# Designing a minibinder against a Bacteroidales acyltransferase

The binder covers a largely hydrophobic, mostly helical surface near the N-terminus of a Bacteroidales acyltransferase. It is a 68-residue minibinder that meets this surface with two helices.

Target sequence: MKHRLLLLYSWLIKTMLFFFPDIPLIMRFRGFLYSLGMPSCGSNFQVAHNVTLNSIEGLTVGNNVYLAMGNIIYAHGKAIIGNNVMFGPGCLLTTGNHTFGDGSYRYGVSVEKEVRIKDGCWIAAHCVVLPGAVLPARSILAAGAVLTIHLQELCEDAIYTGIPAKFTKKRI

Starting binder: SNFSKEERKELALGLAIFSSFLFAAFASEDSEEAEKAFELLEKAIKAYINGDDSFFEYYEEYLDLVLK

The predicted pose of the binder on its target:
Amino acid sequence: MKHRLLLLYSWLIKTMLFFFPDIPLIMRFRGFLYSLGMPSCGSNFQVAHNVTLNSIEGLTVGNNVYLAMGNIIYAHGKAIIGNNVMFGPGCLLTTGNHTFGDGSYRYGVSVEKEVRIKDGCWIAAHCVVLPGAVLPARSILAAGAVLTIHLQELCEDAIYTGIPAKFTKKRI
Amino acid sequence: SNFSKEERKELALGLAIFSSFLFAAFASEDSEEAEKAFELLEKAIKAYINGDDSFFEYYEEYLDLVLK
């Protein structure tokens, strides 16, 4: 019941405030409303009008987190976002996967793996963050990249690019 | 009264939704009064969750502001 209540609550927030502009005051107000259903939320959580937050009981954010237009977060398996993290438009973050069962993935057992975005990161436009992924502190996930659990090098202050995302260089 | 803090948090979700319709209409002007309304509503909801009677003063002031 608590999960279903928060699904309804998240939908009502998005629906109710959808047609109000993405000015800082309104974005902070959306963030405040979402925070009431979250385990932990810092100050100045800014959320654009068309962001979809699913399973906010699994979502933890620090201070000064910014979710741009079109962001989608599925946090059933816990999504932990640090301080001063910025998501560019159109990013997807999900903690869940489907497995094969009875001839399809449609009804296969779901599995969840925690996602962590460390402090000071920028997830650029149209990125995908997959279950179990970790983005090290003060790093950039370049536009269009897909971050997976298989990231071999976890260097802070770095730029990660491509599909799948890989270490490219230290931040300039 | 007889509600636990967790029950008050759940009830606060309903309060937040109802209060938000009034705030959204009021905040379209993006004035200092909109910032004050936001602050009052935050204080009211936090007081409500904590069982703090200051809720009544904050929420009354909030309603006075947004229903002008």

All structures here are computed, so every effect on binding is a prediction, not a measurement. Each trial makes a substitution in the binder and compares it with the reference, the best design so far. The reference changes only where stated.

## Trial 1: E35D

In helix 2, E35 touches target L25 and forms a salt bridge with target R28. Is predicted binding gained or reduced with E35D? Reduced. The variant has no reliable modelled placement. Aspartate keeps the charge but may be too short to reach R28.

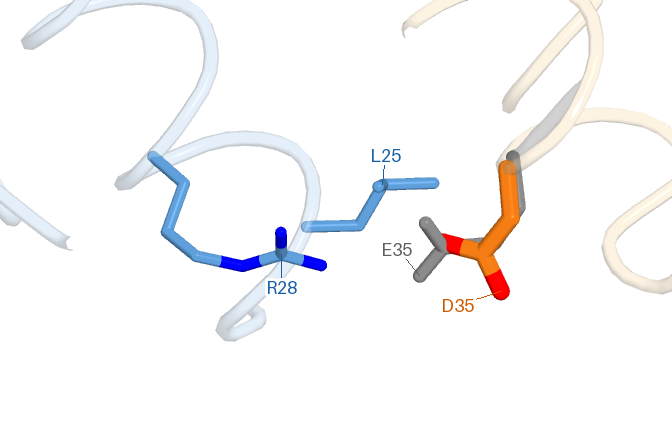
E35D near target L25 and R28, with the old side chain gray, the new one orange and target residues blue. Throughout, dashed lines are the polar contacts of just the one model drawn; only those that persist from model to model count as bonds in the text.

## Trial 2: E6W

E6, in helix 1, has no steady target contact. Is E6W predicted to strengthen or weaken binding? Weaken it. The complex becomes uncertain, and the contacts do not explain why.

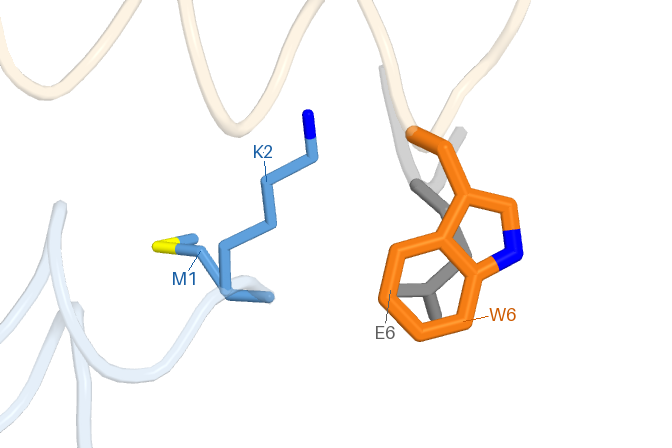
E6W near target M1 and K2.

## Trial 3: L41M

L41, in helix 2, rests against target F29. Should we expect L41M to bind worse than the reference? Yes, worse. No dependable binding position emerges. Branched leucine may fit the ring better than flexible methionine.

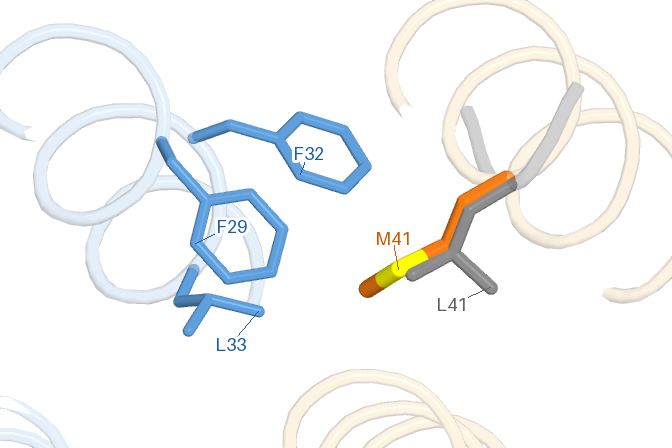
L41M near target F29, F32 and L33.

## Trial 4: L13M

L13, in helix 1, contacts target L5, Y9 and L36. Does L13M compromise predicted recognition? No, recognition improves, and this becomes the reference. Methionine keeps Y9 and L36 and trades L5 for target M1, perhaps because its longer chain adapts better here.

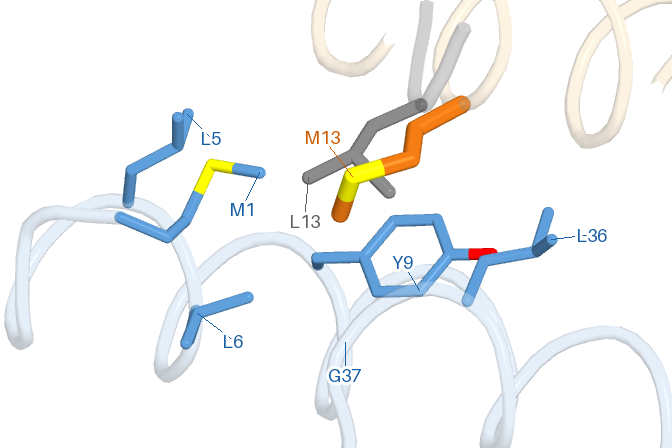
L13M near target M1, L5, Y9 and L36.

## Trial 5: F21L

In the reference, F21 of helix 1 touches target F20. True or false: F21L and the reference should bind about equally? False; the variant is predicted to bind worse. Leucine meets target M16 instead. Binder M13 gains target L6, but binder I17 loses target L12 and I13, which may account for the decline.

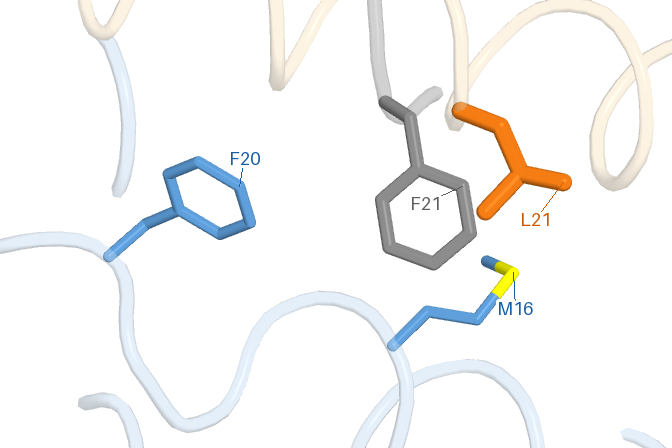
F21L near target M16 and F20.

## Trial 6: E6Q

Binder E6 now grazes target M1. Does E6Q sort as a predicted stronger binder, weaker binder or no change? Weaker binder. Glutamine makes no steady contact. Since tryptophan also fares worse, the negative charge may matter, though no salt bridge to the target supports this.

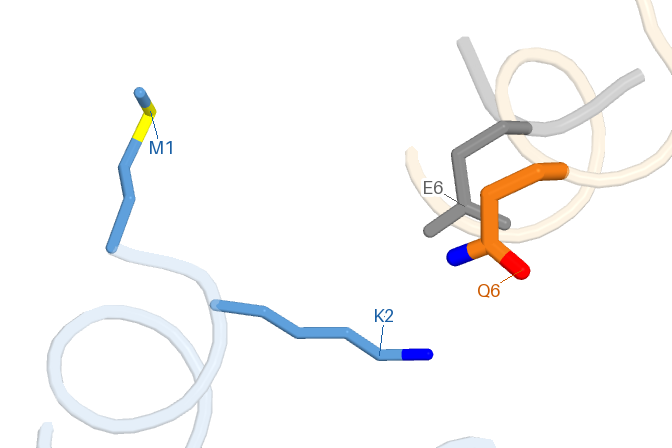
E6Q near target M1 and K2.

## Trial 7: F21Q

Binder F21 still lies against target F20. Is predicted binding gained or reduced with F21Q? Gained, so it joins L13M in the reference. Glutamine touches target M16 and hydrogen-bonds to its backbone. Leucine also reaches M16 but its side chain cannot form that bond, suggesting the polar group makes the difference.

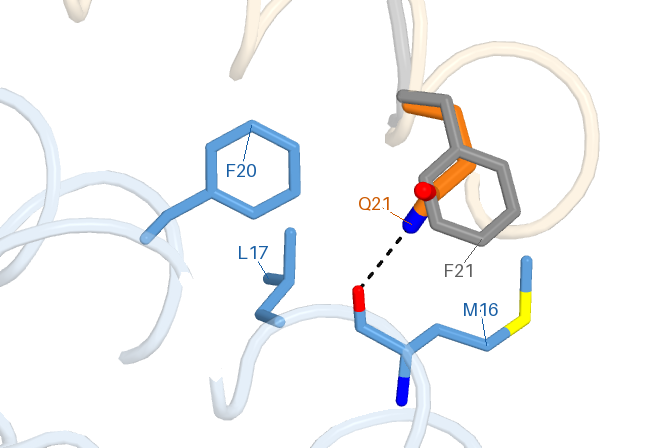
F21Q near target M16, L17 and F20.

## Trial 8: S31P

S31, in the loop between the binder's helices, has no steady target contact. Is S31P predicted to strengthen or weaken binding? Weaken it greatly. The binder's placement becomes unclear. Proline restricts the backbone and may distort the turn that aligns the helices.

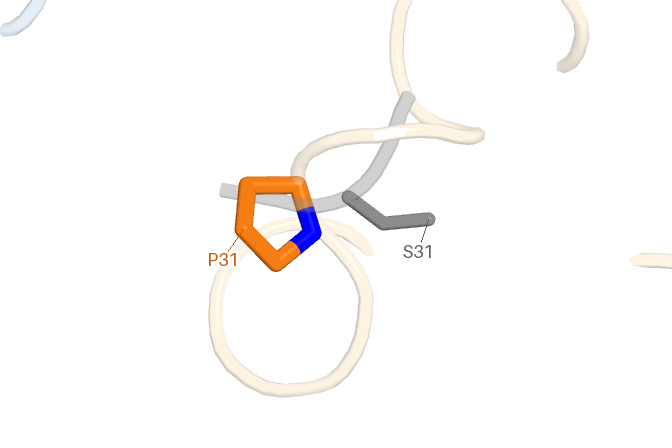
S31P overlaid on the reference's pose, with no target residue close enough to draw.

## Trial 9: A27M

A27, in helix 1, touches target I26. Should we expect A27M to bind worse than the reference? Yes, far worse. Methionine adds target L25 and binder M13 gains target L6, but binder I17 loses target I13 and binder Q21 loses its hydrogen bond. The extra bulk probably shifts the helix.

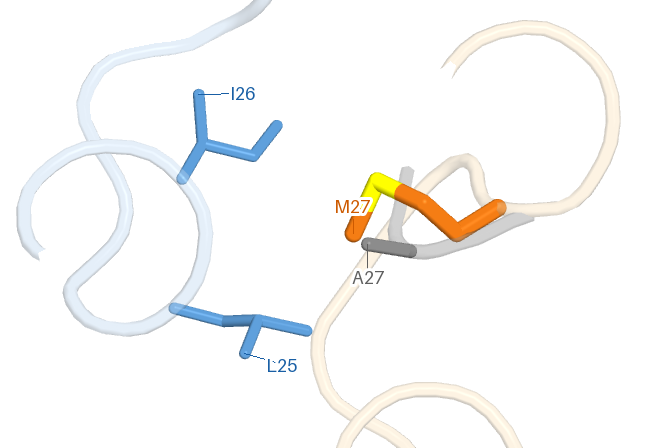
A27M near target L25 and I26.

## Trial 10: F38A

F38, in helix 2, nestles among target L25, R28, F29 and F32. Does F38A compromise predicted recognition? Yes, severely. The model cannot place the variant with confidence. Losing a closely fitted ring likely leaves a gap in the interface.

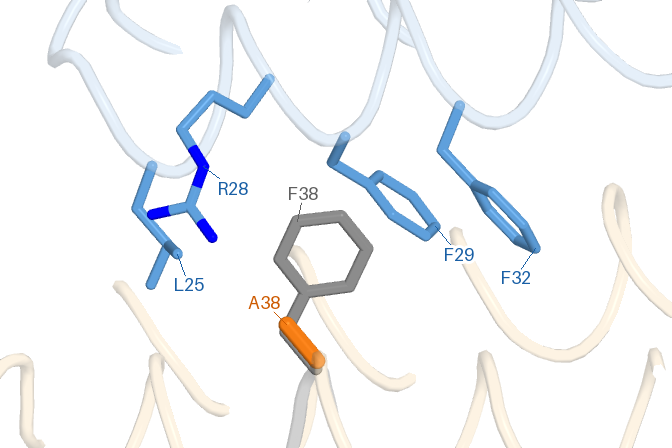
F38A overlaid on the reference's pose, near target L25, R28, F29 and F32.

## Trial 11: S20T

S20, in helix 1, sits against target F29. True or false: S20T and the reference should bind about equally? False; predicted binding is much worse. Threonine touches target L17 instead, and binder I17 loses target L12 and I13. The added methyl may crowd a tight spot.

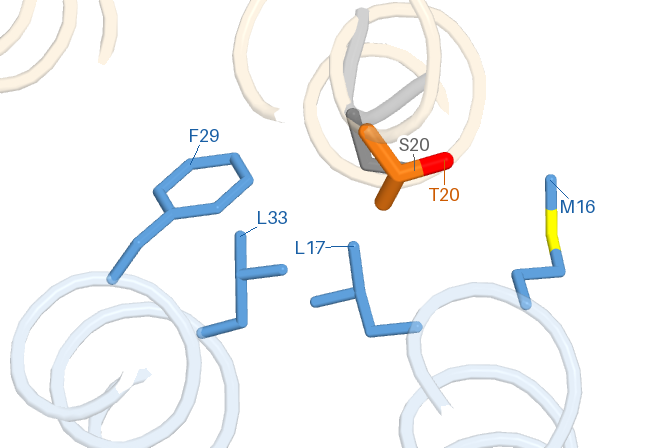
S20T near target L17 and F29.

## Trial 12: E42D

E42, in helix 2, lies against target F32. Does E42D sort as a predicted stronger binder, weaker binder or no change? Much weaker binder. No trustworthy arrangement results. Aspartate offers the ring less carbon chain and is less favorable in helices; either could contribute.

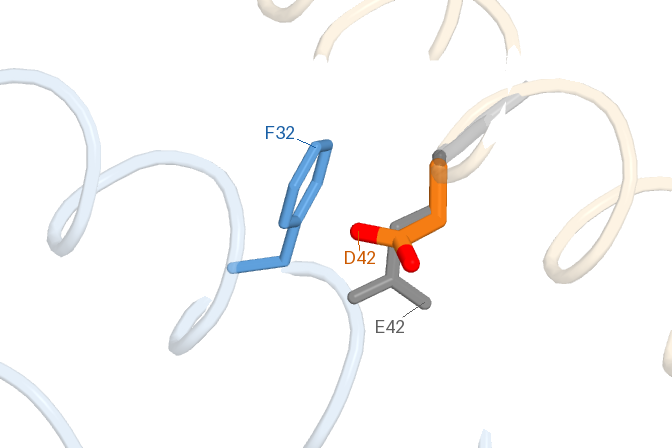
E42D overlaid on the reference's pose, near target F32.

## Trial 13: A34F

A34, in helix 2, only brushes target L25. Is predicted binding gained or reduced with A34F? Sharply reduced. The modelled complex is unreliable, possibly because there is no room for a ring.

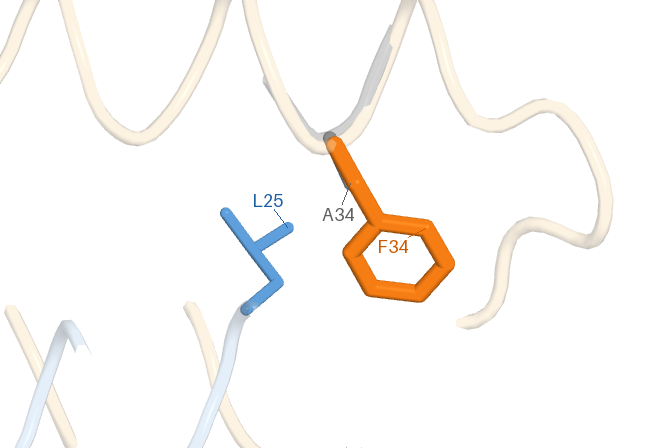
A34F overlaid on the reference's pose, near target L25.

## Trial 14: S28G

S28, in helix 1, contacts target P21. Is S28G predicted to strengthen or weaken binding? Weaken it considerably. Glycine makes no steady contact, and binder A27 loses target I26. Added flexibility may loosen this end of the helix.

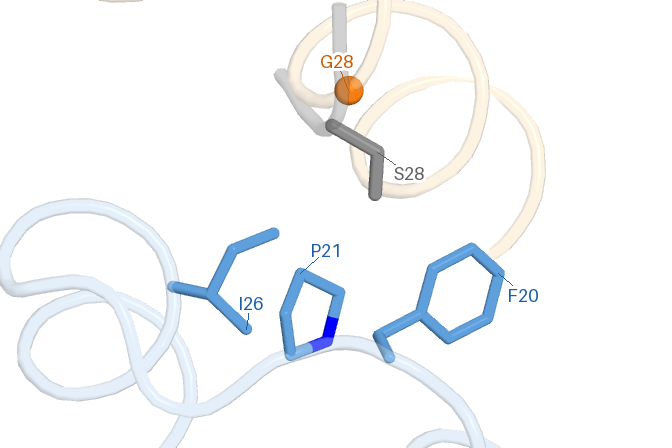
S28G near target F20, P21 and I26.

## Trial 15: S20A

Binder S20 touches target F29. Should we expect S20A to bind worse than the reference? Yes, worse. Alanine keeps F29, so the contacts leave this unexplained. Together with the threonine result, it suggests that both serine's small size and its hydroxyl matter.

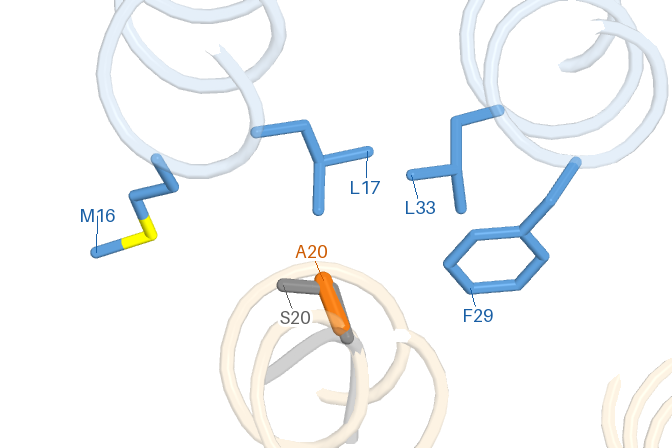
S20A near target L17 and F29.

## Trial 16: F23N

F23, in helix 1, presses against target L25 and F29. Does F23N compromise predicted recognition? Yes, badly. The variant finds no convincing position. Small, polar asparagine probably cannot cover these hydrophobic side chains.

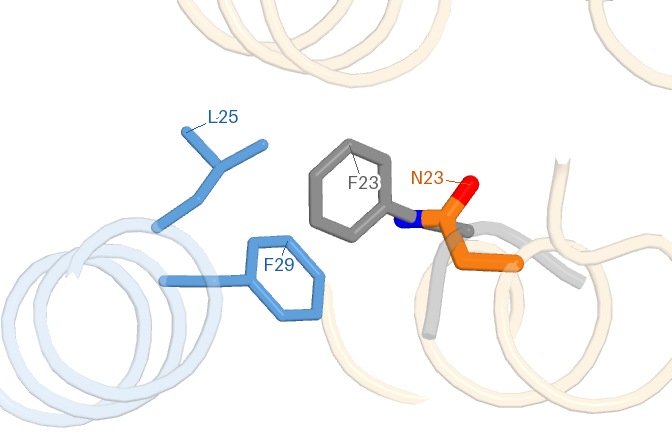
F23N overlaid on the reference's pose, near target L25 and F29.

## Trial 17: E10Y

E10, in helix 1, touches target M1 and L5. True or false: E10Y and the reference should bind about equally? True, as predicted here, so the reference keeps E10. Tyrosine retains only L5, while binder M13 trades target M1 for L6. This edge of the interface seems tolerant.

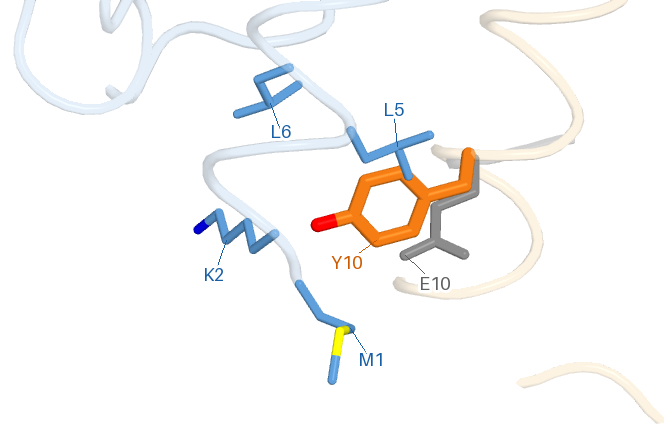
E10Y near target M1, L5 and L6.

## Trial 18: F38W

Binder F38 contacts target L25, R28, F29 and F32. Does F38W sort as a predicted stronger binder, weaker binder or no change? Far weaker binder. Tryptophan keeps those partners, but binder A27 loses target I26. With alanine also far worse, the site appears sized for phenylalanine.

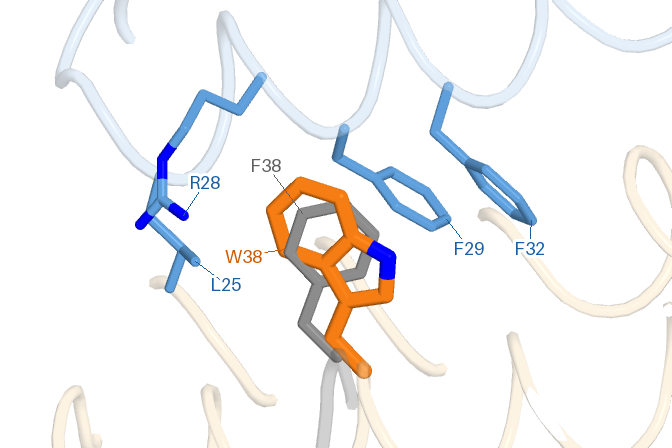
F38W near target L25, R28, F29 and F32.

## Trial 19: I17L

I17, in helix 1, contacts target Y9, L12, I13 and M16. Is predicted binding gained or reduced with I17L? Gained, and this becomes the reference. Leucine keeps Y9, L12 and I13 but loses M16. Contacts alone do not explain the gain; leucine's shape or greater helix preference may help.

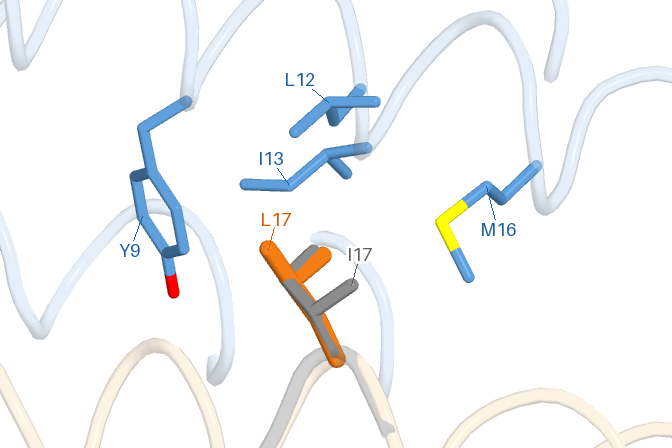
I17L near target Y9, L12, I13 and M16.

## The resulting design

The best design combines L13M, F21Q and I17L and is predicted to bind far better than the starting binder.

Final binder: SNFSKEERKELAMGLALFSSQLFAAFASEDSEEAEKAFELLEKAIKAYINGDDSFFEYYEEYLDLVLK

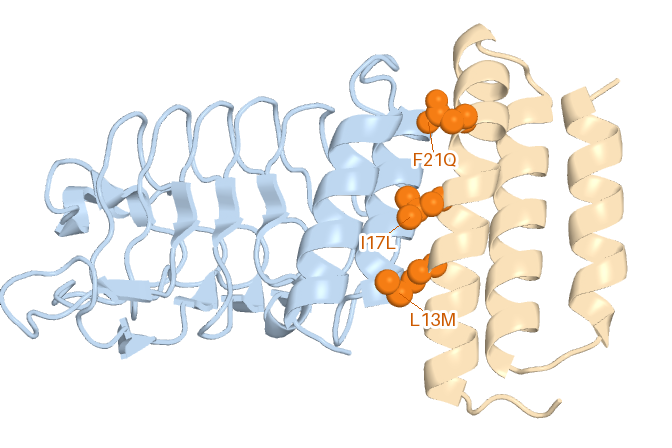
The final complex, with the target pale blue, the binder pale orange and the changed side chains as orange spheres.

## What this target wants

The predictions favor a closely fitted hydrophobic core. Binder F23 and F38 cover target L25 and F29, with F38 also reaching R28 and F32. Binder L41 supports the F29 contact, while I45, which no trial changes, meets target F32 and L36. Along helix 1, the preferred residues are flexible methionine at 13, against target L6, Y9 and L36, and leucine at 17, against target Y9, L12 and I13.

The favored polar residues are specific. Binder position 21 does best with glutamine, which hydrogen-bonds to the backbone of target M16. Glutamate's length suits position 35, paired with target R28, and position 42, beside target F32. Serine is preferred at 20 and 28, and glutamate at 6 for unclear reasons. Position 10 tolerates tyrosine.

The predictions argue against added bulk at binder positions 20, 27, 34 and 38, against replacing the core phenylalanines with small residues, and against glycine at 28 or proline at 31. On this surface, fit appears to matter more than added hydrophobic bulk.